# Mutating a minibinder against shikimate kinase

The starting design is a 77-residue minibinder that lays three helices against shikimate kinase from a Flavobacteriales bacterium.

Target sequence: MTTRASYPSNIFLIGYMGSGKTTFGKKLARVIGYRFLDMDQYIEKKVGRSIPELFEADGEGVFRTLETEALGEVVKESGQVIATGGGMPCFNDNVKLMNANGQTVYLELTPEALVSRLRQAKEVRPLVHGKDESELRAFISQHLASREKYYKQATLIYPGLNPDAEALAAALKNG

Starting binder: GISREEFAALIMLAVFLFNKENEAELRERFKRRYGTTDREAFERWLDFYFEREVDYLYDHITPEEAIRALKAVRARR

The two are predicted to dock like this:
């Protein structure tokens, strides 16, 4: 009998916007030999419209129902790295469904880490006023505070700035 | 050049400033579409578009395009 690799059956990437779930997810999938799936692209292909169009036409409630239905379809397969939209973990106990069908990885991105990077970007800095920086930090902090309790239901919390796919792959083995 | 972490922050800033500069128009669009001026409903609607735009742009534009977009937002002042 042949044993499979020790990776989880599915790996779900969750986290706040700008954490690079899709870009990093593709790298991770390549490293471990899994398929990559972006939930938002899956939903858009299935319904034939962009998510903003769907939200405008039918509202958030309809979108969140479709999102959960799509997740229910996707978890029937294995061998996937799945990037999720930032809101998906926050609705319909979707994190519990993910955790029942694989391992969730929260790509943690802090407001302070993001905003401090703007001060260092020489080409951008003349375009960024201190007021803009502080207002953005406050906005992100408030928005993230309402969501973080869902993200922290992940089975693994991993730094979202400068993530290392080989290191994460190693951490996911035997887990 | 800019790092991927700086790129994420740049996109968030550009979208944040765009929405701030266009808030009155966005409120009118929301009112026309949904027949309400409810603060919480508008904020949820706006948060949805902010998230979607940031994630979309992160995957679909270059750092140079993001810098150009930020410059355009500033030039409208």
């Amino acid at each position: 009998m042949t044993t499979r690799a020790s990776y989880p059956s599915n790996i779900f990437l969750i986290g706040y916007m700008g954490s690079g779930k899709t870009t990093f997810g593709k790298k991770l999938a390549r490293v471990i030999g899994y398929r990559f799936l972006d939930m938002d692209q899956y939903i858009e292909k299935k319904v034939g419209r962009s998510i903003p169009e769907l939200f405008e036409a039918d509202g958030e409630g309809v979108f969140r129902t479709l999102e959960t239905e799509a997740l229910g379809e996707v978890v029937k397969e294995s061998g996937q790295v799945i990037a999720t939209g930032g809101g998906m973990p926050c609705f319909n106990d979707n994190v519990k469904l993910m955790n029942a069908n694989g391992q969730t990885v929260y790509l943690e991105l802090t407001p302070e880490a993001l905003v401090s990077r703007l001060r260092q970007a020489k080409e951008v800095r003349p375009l960024v006023h201190g007021k803009d920086e502080s207002e953005l930090r406050a906005f992100i902090s408030q928005h993230l505070a309402s969501r973080e309790k869902y993200y922290k239901q992940a089975t693994l919390i991993y730094p979202g700035l400068n993530p290392d796919a080989e290191a994460l792959a190693a951490a996911l083995k035997n887990g | 050049g800019i790092s991927r972490e700086e790129f994420a922050a740049l996109i968030m800033l550009a979208v944040f400033l765009f929405n701030k500069e266009n808030e009155a128009e966005l409120r009118e669009r929301f009112k026309r579409r949904y027949g309400t001026t409810d603060r919480e409903a508008f904020e949820r609607w706006l948060d949805f578009y902010f998230e979607r735009e940031v994630d979309y742009l992160y995957d679909h534009i270059t750092p140079e395009e993001a810098i150009r977009a930020l410059k355009a937002v500033r030039a409208r002042r």

The binder's first helix rests Leu13 and Phe16 on a nonpolar patch that includes target Leu118, Leu136 and Phe139. Its second helix reaches across target Met17 to Asp40 and Phe55, and its third leans on target Leu127. All structures and binding effects here are model predictions, not experimental findings.

Each variant is built on, and compared with, the best design so far, called the reference.

## Arg44Met/Phe50Asp/Arg74Lys

Would these mutations be a gain or a loss for binding?

Prediction: A large loss.

Binder Phe50 lies against target Met17 and Phe139, whereas Asp50 keeps only Met17. Putting a charge on this greasy surface is a likely cost. Binder Lys74 preserves the salt bridge to target Asp132, and Met44 hardly reaches the target.

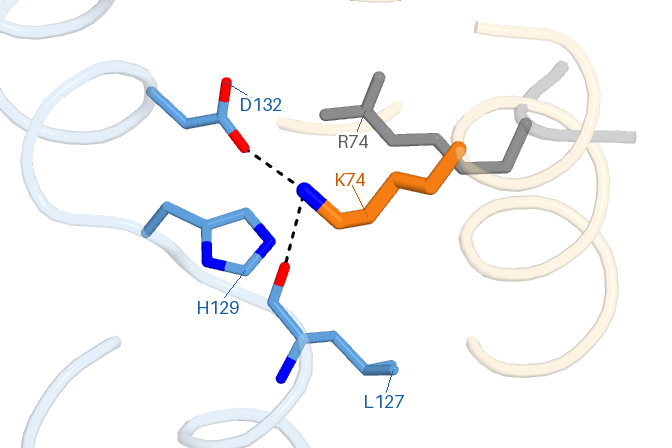
Arg74Lys, with the old side chain gray, the new one orange, and target Leu127, His129 and Asp132 blue. Each close-up shows one of several predicted models, with close polar atoms joined by dashes; the text goes by what most predictions agree on, which may be fewer bonds.

## Glu6Val/Leu17Phe/Lys20Arg

Does this variant bind better or worse than the reference?

Prediction: Worse; binding drops.

All three first-helix positions keep their partners, and Arg20 adds a salt bridge to target Asp132. Hydrogen bonds to target Thr22 and Asn162 disappear elsewhere, but the contacts offer no clear explanation.

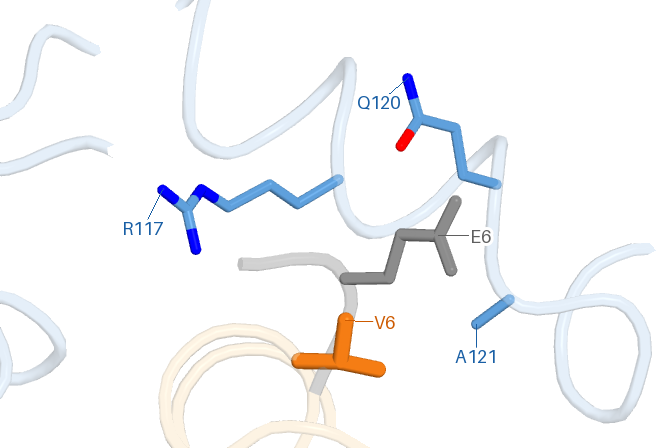
Glu6Val beside target Arg117, Gln120 and Ala121.

## Glu6Trp/Leu13Trp/Arg52Lys/Arg74Gly

How is binding affected by these four mutations?

Prediction: Negatively.

Tryptophan at binder position 13 loses target Leu118 and meets the acidic Asp132 and Glu133, suggesting that it is too bulky for leucine's niche. Gly74 gives up all of arginine's contacts and may loosen the third helix. Binder Lys52 retains the salt bridge to target Asp40.

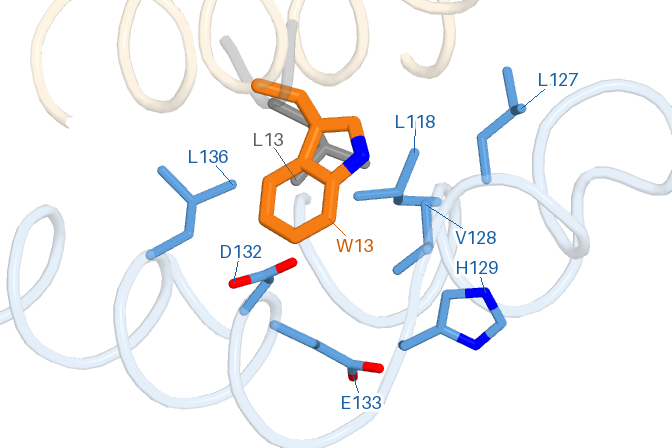
Leu13Trp among target Leu118, Val128, Asp132, Glu133 and Leu136.

## Tyr49Arg/Asp59Lys

Does this variant hold onto the target as well as the reference does?

Prediction: Yes, and even better.

Binder Asp59, on the second helix, hydrogen-bonds to target Thr22 but sits near the like-charged Asp38. Lysine instead forms salt bridges with target Asp38 and Asp40. Turning repulsion into attraction plausibly outweighs the loss of Tyr49's contact with target Phe55. Both mutations carry forward.

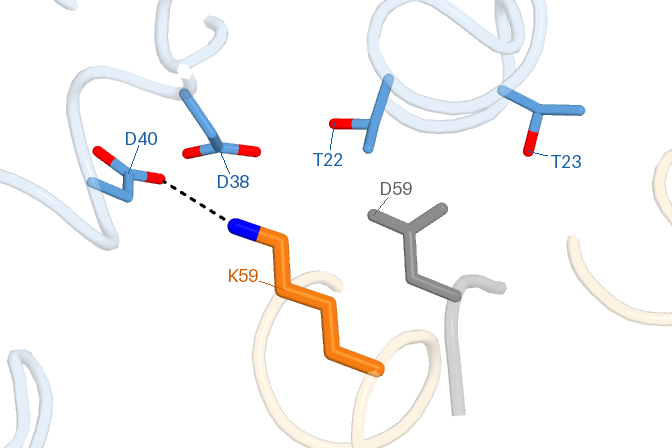
Asp59Lys near target Thr22, Asp38 and Asp40.

## Leu13Ser/Asp55Met

Would you keep this variant or drop it?

Prediction: Drop it; binding suffers.

Binder Leu13 nestles against target Leu118, Val128 and Leu136, which the small, polar serine only grazes. Met55 removes a negative charge near target Asp40 but makes little contact itself, so it probably cannot repay the lost packing.

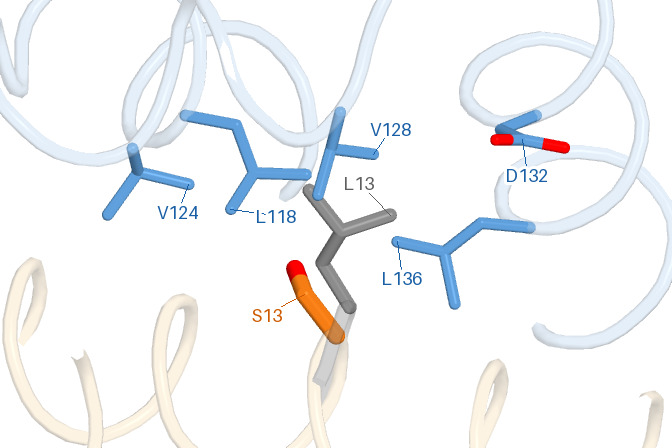
Leu13Ser facing target Leu118, Val128 and Leu136.

## Glu5Met/Glu6Asp/Phe50Glu/Arg52Phe

What happens to affinity when these mutations are introduced?

Prediction: Affinity falls sharply.

Binder position 50 again trades its ring for an acid, this time losing target Met17. The other mutations add contacts: Met5 with target Leu109 and Leu161, Asp6 through a salt bridge to target Arg117, and Phe52 with target Ile51 and Pro52. Suspicion therefore falls on Phe50Glu, though it is not tested alone.

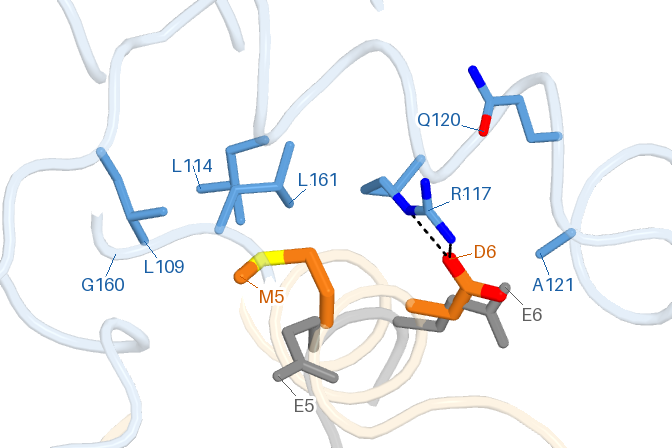
Glu5Met and Glu6Asp near target Leu109, Arg117, Ala121 and Leu161.

## Phe16Leu/Leu17Phe/Asp55Asn/Tyr56Leu

Is this combination a gain or a loss for binding?

Prediction: A large loss.

Shrinking binder Phe16 to leucine gives up target Glu135, Asn55 only brushes the target, and binder Lys59 loses its bridge to target Asp40. Positions 17 and 56 keep their partners. These modest changes do not fully explain so steep a drop.

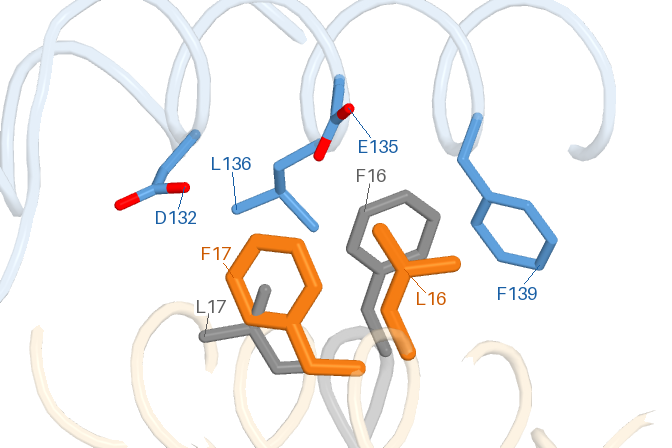
Phe16Leu and Leu17Phe against target Asp132, Glu135, Leu136 and Phe139.

## Gly1Asn/Lys20Arg/Phe48Tyr/Arg52Leu

If you ordered this variant, should you expect better or worse binding?

Prediction: Neither; it is about the same.

Binder Tyr48 adds contacts with target Phe55, Phe91 and Arg147. Leu52 settles against target Ile51, Phe55 and Phe63, where this reference's arginine has no stable partner. More contacts need not mean a better design, and the reference stays.

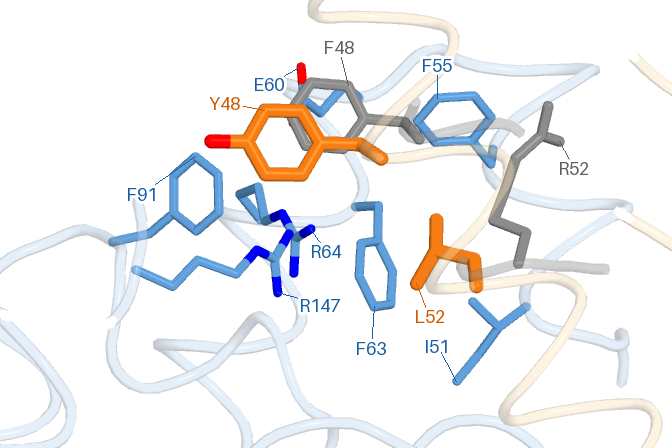
Phe48Tyr and Arg52Leu with target Ile51, Phe55, Phe63, Phe91 and Arg147.

## Ile2Leu/Asp55Glu

How does binding respond to this pair?

Prediction: Positively.

Binder Asp55 offers only a like charge near target Asp40. Glutamate remains near that acid but, one carbon longer, also forms a salt bridge with target Lys21, hydrogen-bonds to the Gly86 backbone and touches Met17 and Gly85. Binder position 2 stays marginal, so the extra reach is the likelier cause. Both mutations join the reference.

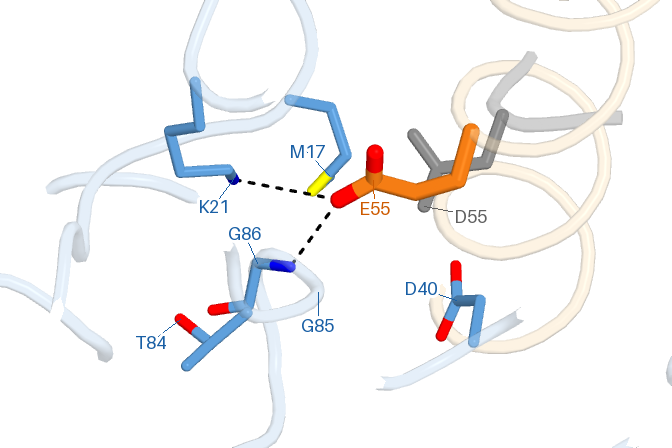
Asp55Glu among target Met17, Lys21, Asp40, Gly85 and Gly86.

## Glu51Lys/Arg52Met/Arg74Glu

Does the binder hold on as well with these mutations?

Prediction: No, it holds on far less well.

Binder Glu51 pairs with target Arg64 and Arg147; lysine breaks both bridges and puts a positive charge beside Arg147. Glu74 likewise turns attraction to target Asp132 into repulsion. Met52 forfeits the bridge to target Asp40 that arginine makes in this reference. Mismatched charges probably share the blame.

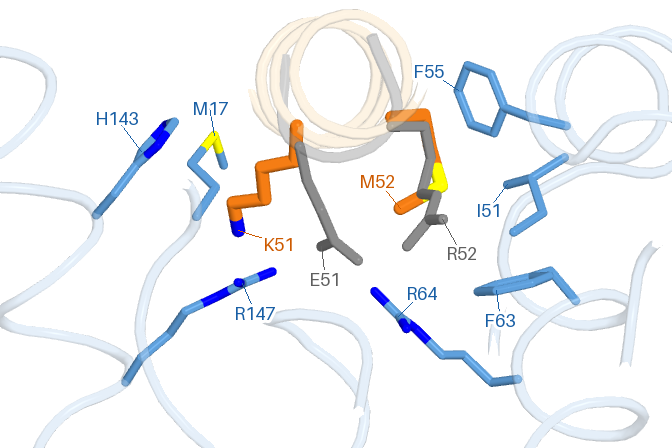
Glu51Lys and Arg52Met near target Met17, Ile51, Phe63, Arg64 and Arg147.

## Asp47Glu/Arg52Lys/Tyr58Glu

Is this a variant to keep or to drop?

Prediction: Keep it; binding improves.

Along the second helix, the longer Glu47 reaches target Phe139 as well as His143. Lys52 keeps the bridge to target Asp40 and adds Phe55. These gains may offset the loss of Tyr58's packing against target Gly20. All three mutations carry forward, including Arg52Lys, seen earlier in a losing combination.

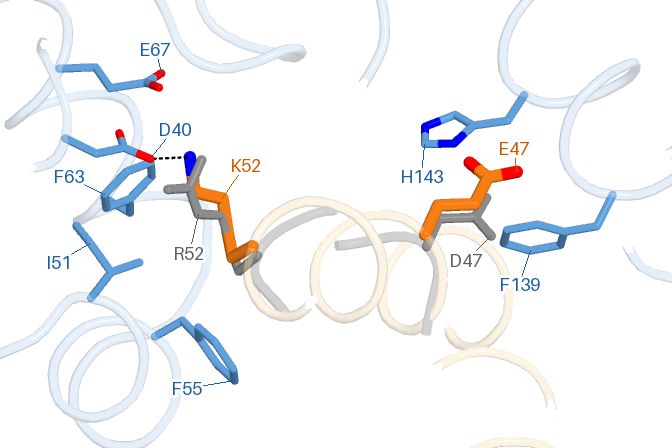
Arg52Lys and Asp47Glu with target Asp40, Phe55, Phe139 and His143.

## Leu10Tyr/Glu53Arg

What does this pair do to affinity?

Prediction: Affinity falls.

Binder Tyr10 keeps target Val124 and adds hydrogen bonds to the backbone of Arg117 and Ala121. Arg53 exchanges contact with target Phe55 for a salt bridge to Glu56. The contacts look favorable and leave the decline unexplained.

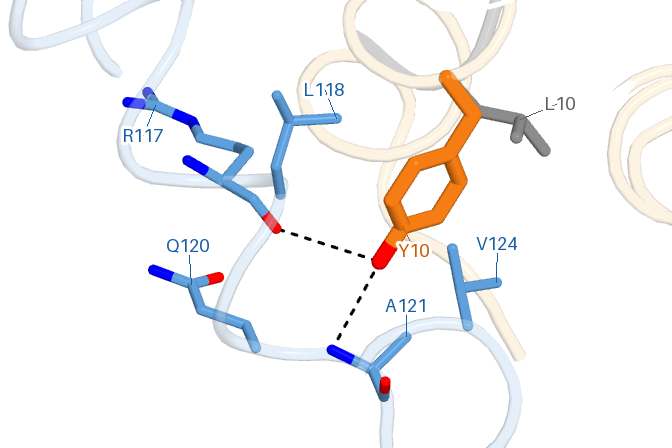
Leu10Tyr beside target Arg117, Leu118, Ala121 and Val124.

## Glu6Leu/Phe50Ile/Glu55Gln

Would binding gain or lose from these mutations?

Prediction: It loses.

Binder Gln55 has glutamate's length without its charge, and the links to target Lys21 and Gly86 vanish. Ile50 keeps target Phe139 but lets go of Met17 and Leu136. Either loss could matter, suggesting that similar shape or greasiness is not enough.

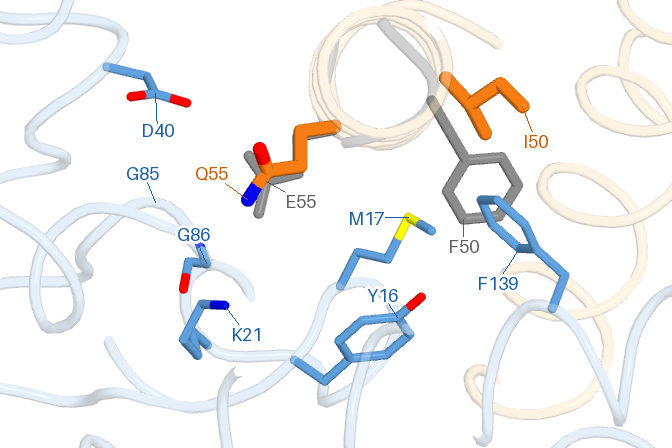
Glu55Gln and Phe50Ile near target Met17, Lys21, Gly86 and Phe139.

## Glu6Leu/Ala9Tyr/Glu51Tyr/Lys59His

Compared with the reference, does this variant bind better or worse?

Prediction: Much worse.

Binder Tyr51 hydrogen-bonds to target Gly86 and Arg147 but cannot reproduce glutamate's salt bridges. His59 touches target Thr22 and abandons the bridges to Asp38 and Asp40. Broader packing by binder Tyr9 apparently fails to make up for the missing charge pairs.

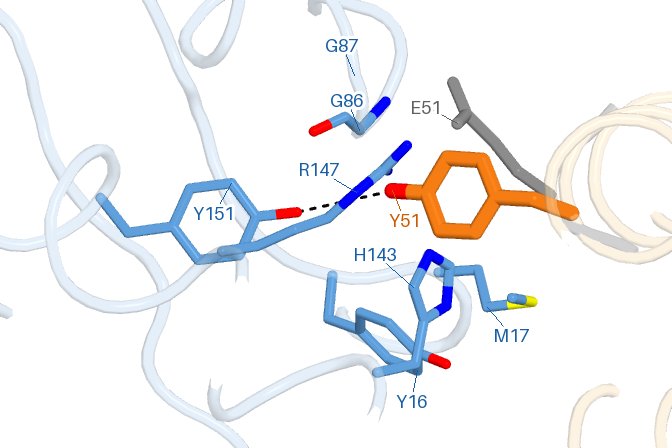
Glu51Tyr among target Tyr16, Met17, Gly86, His143 and Arg147.

## Ala8Val/Leu70Gly

How do these two mutations affect binding?

Prediction: Negatively.

Binder Val8 touches target Gly18 just as alanine does. Gly70 nearly loses target Leu127, and glycine also tends to destabilize helices, making this third-helix mutation the more plausible cause.

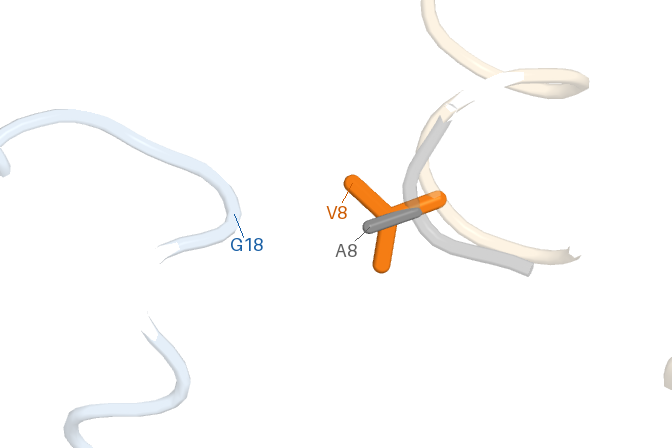
Ala8Val next to target Gly18.

## Arg29Lys/Glu43Gln/Glu53Tyr/Arg74Leu

Does this variant grip the target as well as before?

Prediction: Yes, and even better.

Binder Tyr53 keeps target Phe55, adds Pro52 and hydrogen-bonds to Glu56, which also gains a salt bridge from binder Lys29. Leu74 trades arginine's polar contacts for packing against target Leu127, so a bridge from this position to target Asp132 appears dispensable. Gln43 makes little contact. All four mutations carry forward, with no single one shown to be responsible.

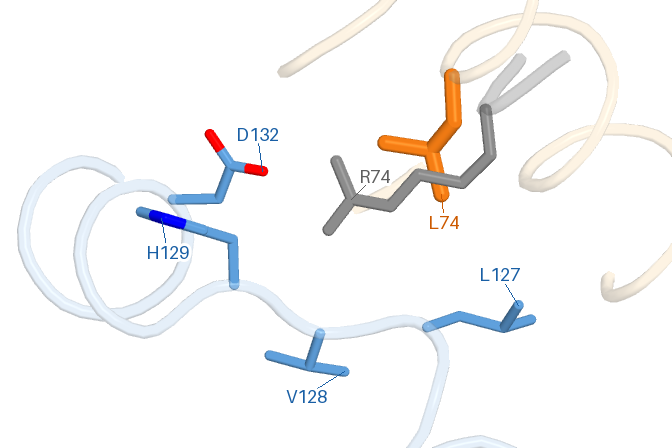
Arg74Leu beside target Leu127, Val128, His129 and Asp132.

## What this target wants from a binder

The best design combines Ile2Leu/Arg29Lys/Glu43Gln/Asp47Glu/Tyr49Arg/Arg52Lys/Glu53Tyr/Asp55Glu/Tyr58Glu/Asp59Lys/Arg74Leu. It is predicted to bind far better than the starting design, with a confidently modelled interface.

Final binder: GLSREEFAALIMLAVFLFNKENEAELREKFKRRYGTTDREAFQRWLEFRFEKYVEYLEKHITPEEAIRALKAVLARR

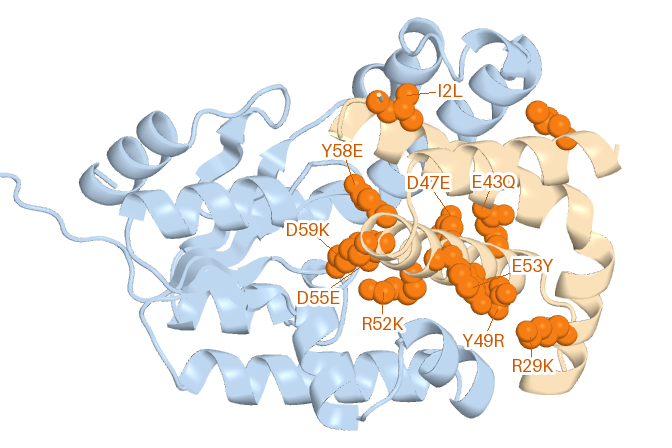
The final complex, with the target pale blue, the binder pale orange and side chains that differ from the start as orange spheres.

The predictions favor a second helix whose charges complement the target's: Glu51 for target Arg64 and Arg147, Glu55 for target Lys21 and the Gly86 backbone, Lys52 for target Asp40, and Lys59 for target Asp38. Position 52 seems flexible, since leucine appears there in a neutral variant.

They also favor well-fitted nonpolar side chains: Phe50 against target Met17 and Phe139, Leu13 and Phe16 around target Leu136, and Leu70 and Leu74 on target Leu127. Binder Tyr53 and Lys29 suit the target surface from Pro52 to Glu56.

Because the mutations come in groups, each preference is an inference. With that caution, the predictions argue against an acid at binder position 50, removing the charges at 51, 55 or 59, a much larger or smaller residue at 13, and glycine where the third helix meets the target.